Minibinder variants against a bacterial isomerase

The starting design is an 80-residue helical minibinder that rests its second and third helices, and the loop after them, against a mostly helical patch of its target. That target is a bacterial 1-(5-phosphoribosyl)-5-[(5-phosphoribosylamino)methylideneamino] imidazole-4-carboxamide isomerase. All structures and binding outcomes here are computed estimates, and none has been measured.

Target sequence: MIIFPAIDLKDGKAVRLSKGDFNRVDVFSDKPWEVAKGFEEKGAEWIHLVDLDGAKDGENKNLDVIKKIREVVNVKLQLGGGIRTLETAEMLLNMGIDRIILGTAAIENPDLLKVLVEKYKEKIAVSVDEKNGKAATKGWLEESSIDAFDLCKSLKEIGVKTIIYTDISKDGMMAGPNFDAYVKINKLGVDVIASGGVSAPEDIAVLRKADIYGAIVGKAIYLGKIKLEEVL

Starting binder sequence: SALMSDADVRERAESMTDAELREAERAARHNGKRGDMSGFKIFYFPDADVSDPEELRRADVAANKLAKLVLAERERRGGQ

Co-folded model of the target and the binder:
């Protein structure tokens, strides 16, 4: 199982969001590339990057920082946030991002997803945010009527190999993962990356026992609840 | 199907080594403190089909029974 230490990026800085609230931001570091280097030095194989400012048309607000992270570390990078066009996706892949993650765009523009998956294969992943069994979209599309499991089945049929699955109720809350959901999605035969609620080494042991492909660990590392080098 | 009967669960708790029992006790207390035994269930009943509602219910019941029996067996052995 792969551990994905996470860095959330806002205004060129590494940040933490309280309960996913963009208005409750705590700056963790002014130098996200130093945070990334620290994860590499501890033995991480991958780093998970979230661009919280990715909503700007035609530009990635954190692009210079992401580029510097790529220059400073040799480990694999996956990046989500604001990827809505073929041009943006290809620019990020050409910059050396190893896997890009589509969120809302995978639902709103399935033709874009199909083109990207056909061309770039495993380098394209989709994040599915789940609340009460339903897929949720960020921004002005609240809860959809789309069953989150049925969405994952459809993504597999398109050829998506990696799904980041987030239980919104658990994200940033340190309340424990949605283990049953991850086990269920895993049976589809996709590579599942568990996101949200990983708060103790015991959570990682459960995910390993269940043969989950990976787990994103953010807040728990920052709070010292998980020592990255001890769970890799 | 994954040895979930009351007799199977009792035998399992009673047959654990002291090391296994300490690990299981720690897991039971950790998940009990959270109020959610799903992690304990997945770890000790990994073959249960969580997509089958009936098997899920049986696994949840078995996990709660095993956790209680682990705590009782630890106390019986003097809490080592």
């Amino acid at each position: 199982m792969i551990i994905f230490p996470a860095i959330d990026l806002k205004d060129g800085k590494a940040v933490r969001l309280s309960k996913g609230d963009f208005n409750r931001v705590d700056v963790f570091s002014d130098k996200p590339w130093e945070v990334a280097k620290g994860f590499e030095e501890k033995g991480a194989e991958w780093i998970h990057l979230v661009d919280l400012d990715g909503a700007k048309d035609g530009e990635n607000k954190n692009l210079d920082v992401i580029k510097k992270i790529r220059e400073v570390v040799n480990v694999k990078l996956q990046l989500g946030g604001g990827i809505r066009t073929l041009e943006t996706a290809e620019m990020l892949l050409n910059m050396g991002i190893d896997r890009i993650i589509l969120g809302t765009a995978a639902i709103e523009n399935p033709d874009l997803l199909k083109v990207l998956v056909e061309k770039y294969k495993e380098k394209i992943a989709v994040s599915v945010d789940e609340k009460n069994g339903k897929a949720a979209t960020k921004g002005w599309l609240e809860e959809s009527s789309i069953d989150a499991f049925d969405l994952c089945k459809s993504l597999k049929e398109i050829g998506v190999k990696t799904i980041i699955y987030t239980d919104i109720s658990k994200d940033g809350m340190m309340a424990g993962p949605n283990f049953d959901a991850y086990v269920k999605i895993n049976k589809l035969g996709v590579d599942v990356i568990a996101s949200g609620g990983v708060s103790a080494p015991e959570d990682i042991a459960v995910l390993r026992k269940a043969d989950i492909y990976g787990a994103i660990v953010g807040k728990a590392i920052y709070l010292g609840k998980i020592k990255l080098e001890e769970v890799l | 199907s994954a040895l979930m009967s009351d007799a199977d669960v009792r035998e399992r708790a009673e047959s654990m080594t002291d090391a296994e029992l300490r690990e299981a006790e720690r897991a039971a207390r950790h998940n009990g403190k959270r109020g959610d035994m799903s992690g304990f269930k997945i770890f000790y009943f990994p073959d249960a089909d969580v997509s089958d509602p009936e098997e899920l219910r049986r696994a949840d019941v078995a996990a709660n029974k095993l956790a209680k029996l682990v705590l009782a067996e630890r106390e019986r052995r003097g809490g080592q």

On binder helix 2, H30 lies against the target's E202, while R34 contacts the target's G176, hydrogen-bonds to S199 and forms a salt bridge with D203. On helix 3, K41 pairs with the target's D180, I42 sits on its V183 and V206, and F43 covers its A205, V206 and K209. In the binder's following loop, P46 meets the target's K209, D49 pairs with its K187, V50 rests on its V183 and K184, and S51 also contacts K184. Each mutant is made from the baseline, meaning the best design so far, and is compared with it.

Predicted binding by the L56H mutant trails that of the baseline. L56, on binder helix 4, only grazes the target's D180. With histidine there, the binder cannot be placed reliably on the target, so there are no new contacts to read. So marginal an original contact does not explain the loss, and L56 stays.

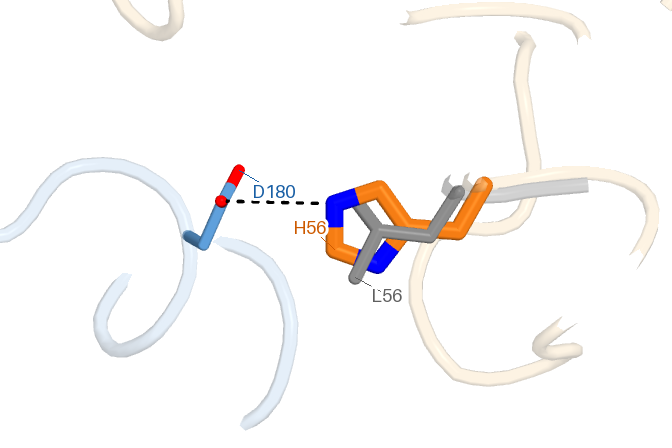
The L56H swap beside the target's D180, with the old side chain in gray, the new one in orange and the target residue in blue. The close-ups each come from a single predicted structure, whose polar contacts are dashed; the description keeps to bonds found in a majority of the models.

The P46L mutant is modelled as a far worse binder than the baseline. P46 lies in the binder's loop after helix 3 and leans on the target's K209, whereas the leucine version has no dependable bound arrangement. Proline restricts the backbone in a way leucine cannot, so it may be holding the loop in a shape that suits the target. The swap is dropped.

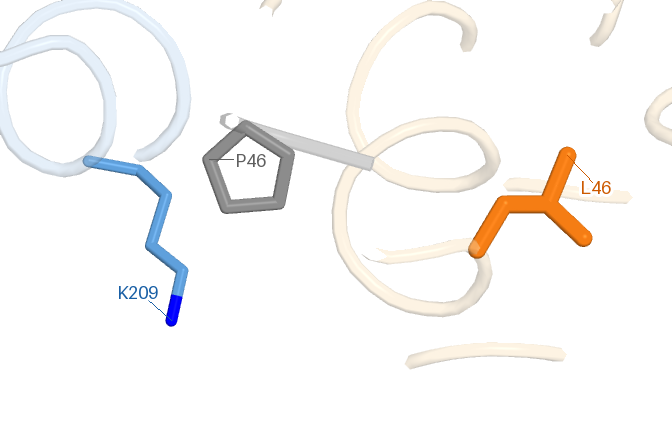
The P46L swap and the target's K209, with the mutant laid onto the earlier design's pose.

Per the model, A48P probably lowers affinity for the target by a wide margin. A48 belongs to the same binder loop and makes only glancing contact with the target's K187. After the swap, the binder's position on the target is uncertain. Proline removes a backbone NH and narrows the available backbone angles, which plausibly distorts the loop at this point. The baseline keeps alanine.

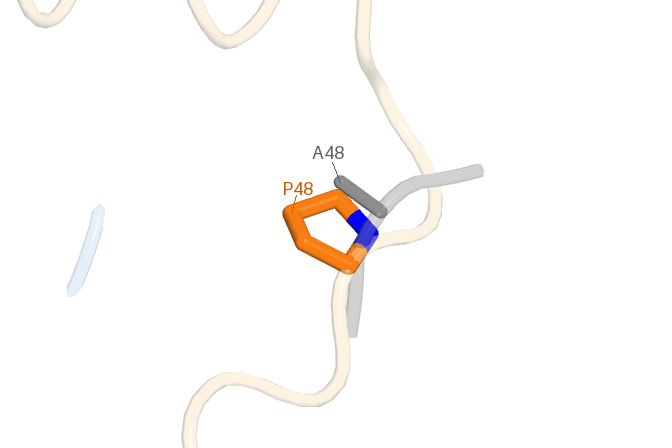
The A48P swap, with no target residue near enough to be drawn.

In the L56R mutant, the binder's predicted hold on the target is essentially unchanged. Like leucine, arginine at this helix 4 position only brushes the target's D180, and no salt bridge forms despite the opposite charges. Elsewhere, the binder's V50 loses its contact with the target's K184. Leucine is evidently not the only side chain tolerated here, though the contacts do not say why arginine fares better than histidine. The swap is not carried forward.

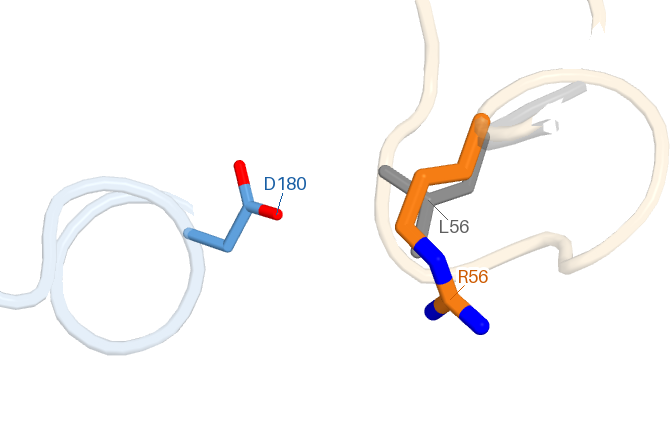
The L56R swap next to the target's D180.

Computed against the baseline, D49W comes out strongly negative for binding. D49, in the binder loop, forms a salt bridge with the target's K187, and the tryptophan mutant yields no trustworthy placement. A small acid complements the lysine's positive charge, while a large neutral ring cannot. Lost pairing and added bulk may both contribute, and D49 is retained.

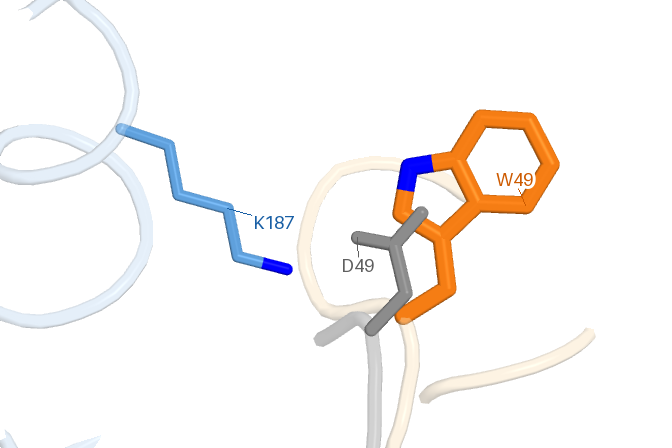
The D49W swap with the target's K187.

If K41R is introduced, the predicted verdict for binding is improvement. On binder helix 3, arginine keeps the salt bridge that lysine makes with the target's D180. The neighboring I42 gains contact with the target's F179, while the binder's S51 eases away from the target's K184. Arginine's broad guanidinium group can meet a carboxylate with paired hydrogen bonds, and it may let the helix settle better onto the hydrophobic patch. The K41R mutant becomes the baseline.

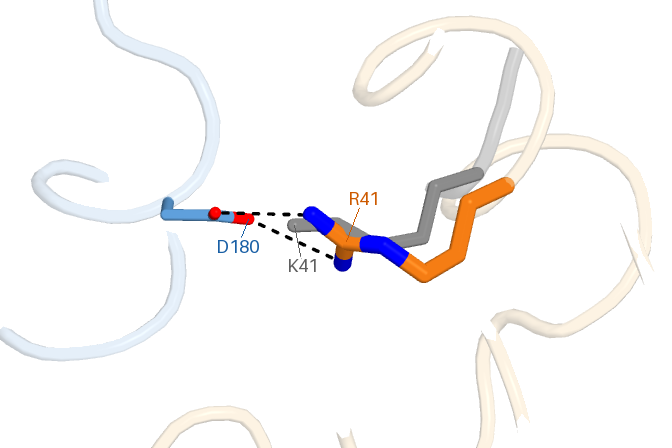
The K41R swap with the target's D180.

Modelled binding by the F43G mutant falls far behind that of the baseline. The ring of F43, on binder helix 3, covers the target's A205, V206 and K209, but glycine scarcely reaches V206 and K209, and the binder's P46 loses its packing against K209 too. New hydrogen bonds, from binder H30 to target D203 and from binder Y44 to target K209, do not make up the difference. The likely cost is uncovered nonpolar surface, and glycine may also loosen the helix. F43 stays.

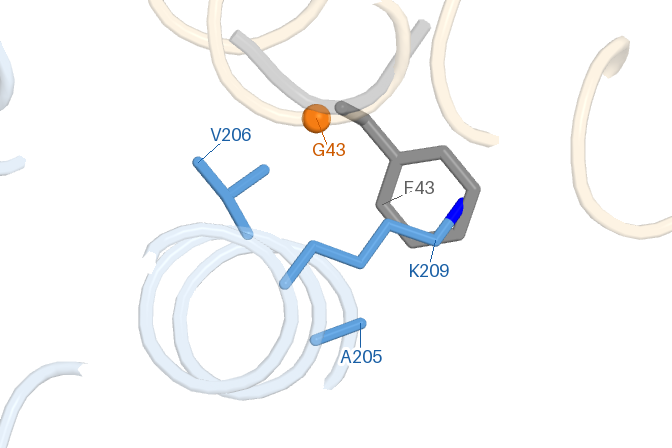
The F43G swap with the target's A205, V206 and K209.

The D47L mutant is predicted to be a worse binder than the baseline. Neither aspartate nor leucine at this binder loop position makes a lasting contact with the target, so the contacts do not explain the result. One possibility is that aspartate, which is common in turns, supports the loop's shape better than a hydrophobic residue does. The swap is set aside.

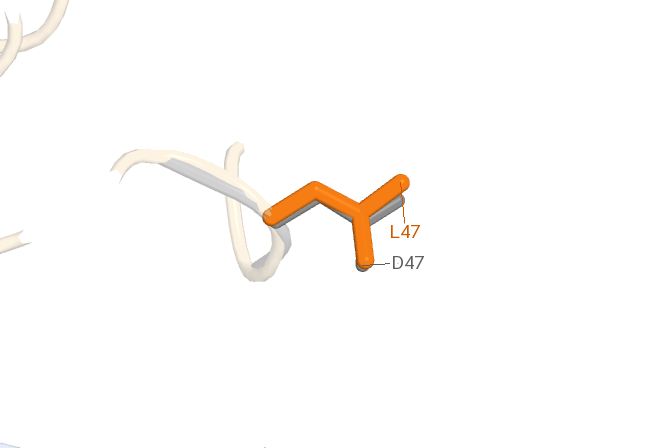
The D47L swap, with no target residue close enough to show.

According to the model, P46Y probably lowers affinity for the target. Tyrosine in the binder loop still lies against the target's K209, as proline does, so keeping that contact is not enough. The penalty is smaller than for leucine, but both swaps fit the idea that proline matters through its effect on the backbone. The baseline keeps P46.

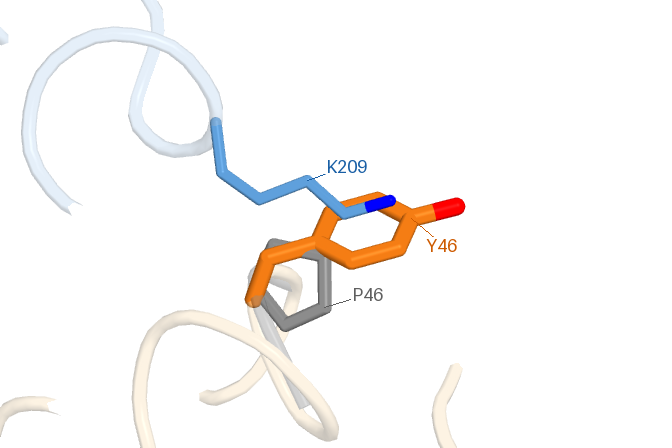
The P46Y swap beside the target's K209.

In the R34E mutant, the binder's computed hold on the target is about the same. R34, on binder helix 2, contacts the target's G176, hydrogen-bonds to S199 and pairs with D203, and glutamate keeps none of this. Other binder residues pick up contacts, however: R26 meets the target's E202, and H30 rests on its A200 and hydrogen-bonds to D203. These gains may offset the loss, which would explain why a charge reversal at a well-connected position makes so little difference. With no overall gain, R34 remains.

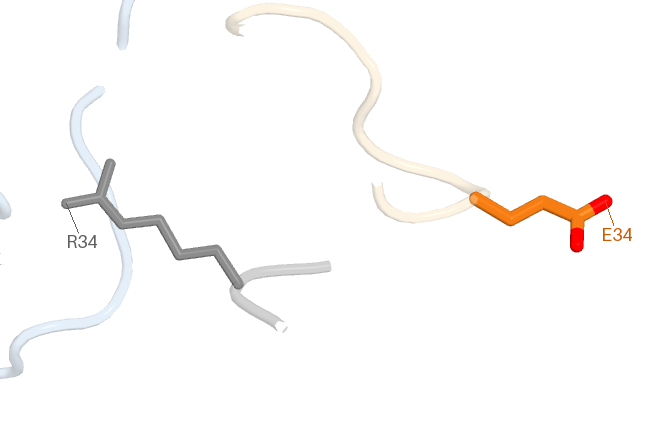
The R34E swap, with the old binder laid onto the new pose and no target residue near enough to be drawn.

Computed against the baseline, N31F comes out positive for binding. N31, on binder helix 2, has no consistent contact with the target, whereas phenylalanine reaches the target's F179, E202 and V206. F179 and V206 already touch the binder's I42, so the ring appears to extend an existing hydrophobic cluster across surface that the small polar amide leaves unused. The baseline is now N31F/K41R.

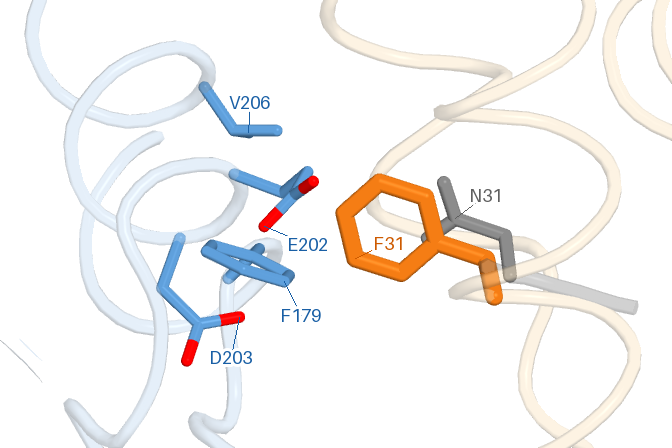
The N31F swap with the target's F179, E202, D203 and V206.

With D49Q introduced, binding is expected to be impaired. The salt bridge from the binder's loop residue D49 to the target's K187 gives way to a faint touch by glutamine. Glutamine is polar and much smaller than tryptophan, yet it also loses ground, which suggests that the negative charge itself is useful here. D49 is kept.

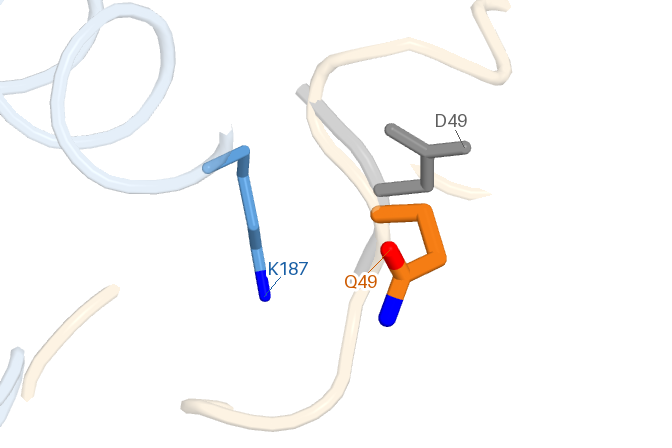
The D49Q swap next to the target's K187.

Predicted binding by the A27L mutant surpasses that of the baseline. A27 sits on binder helix 2, one turn from F31, and has no persistent contact with the target. Leucine extends far enough to lie against the target's E202. Although glutamate is charged at its tip, its methylene groups offer nonpolar surface, and covering them is a plausible source of the gain. The baseline becomes A27L/N31F/K41R.

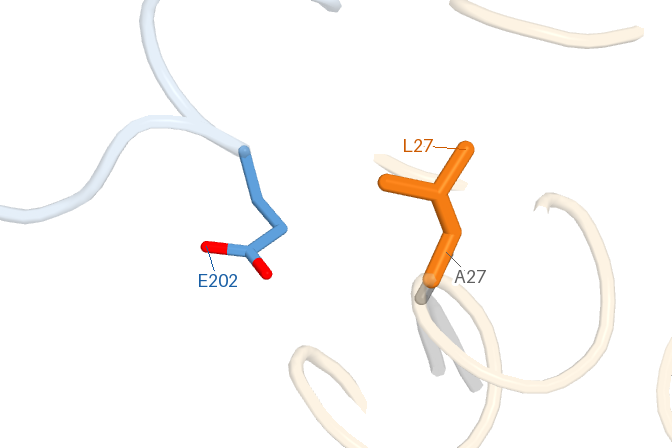
The A27L swap with the target's E202.

The S51A mutant is modelled as about as good a binder as the baseline. In this baseline the binder's loop residue S51 only skims the target's K184, and alanine makes no regular contact at all. The serine hydroxyl seems to add little, and the swap is not adopted.

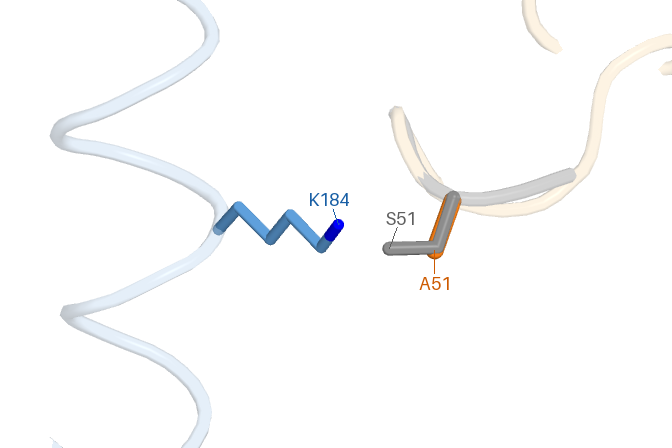
The S51A swap near the target's K184.

Per the model, A48K probably does not alter affinity for the target. Lysine in the binder loop grazes the target's K187 just as alanine does. Since a long, charged side chain is tolerated, the large loss with A48P more likely comes from proline's backbone constraints than from a lack of room. The baseline keeps A48.

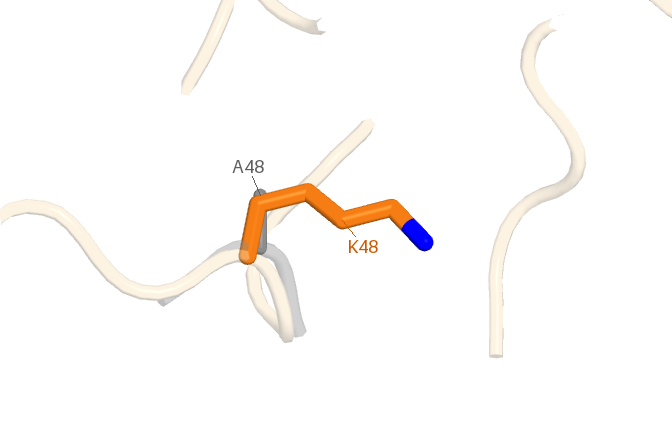
The A48K swap, with no target residue close enough to appear.

The best design overall is A27L/N31F/K41R, which is predicted to bind far better than the starting design and has a confidently modelled interface.

Final binder sequence: SALMSDADVRERAESMTDAELREAERLARHFGKRGDMSGFRIFYFPDADVSDPEELRRADVAANKLAKLVLAERERRGGQ

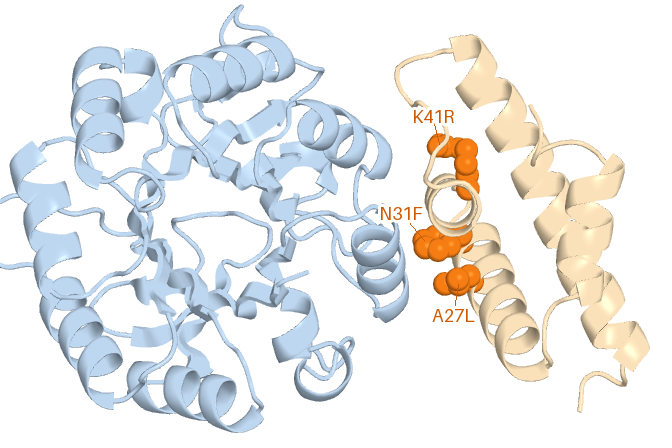
The whole final complex, with the target in pale blue, the binder in pale orange and the side chains changed by A27L/N31F/K41R as orange spheres.

Against this target, the predictions favor a binder that covers the hydrophobic patch formed by F179, V183, A205 and V206 with substantial nonpolar side chains. On the binder, that means aromatic rings at 31 and 43 alongside I42, with V50 adding contact from the loop. They also favor leucine over alanine at 27, where it joins the binder's R26, H30 and F31 around the target's E202. At the rim they favor complementary charges: arginine at binder position 41 facing the target's D180, and aspartate at 49 facing its K187. The binder's R26 and R34 also form salt bridges, to the target's E202 and D203 respectively, although R34 appears replaceable when its neighbors can take up contacts.

The predictions disfavor removing the ring at binder position 43, neutralizing D49, or disturbing the loop by replacing P46, putting leucine at 47 or adding proline at 48. That caution extends to residues such as P46 and D47, which are not among the final design's main contacts. The binder's peripheral positions accept lysine at 48, alanine at 51 and arginine at 56 with no predicted benefit, while histidine at 56 is best avoided.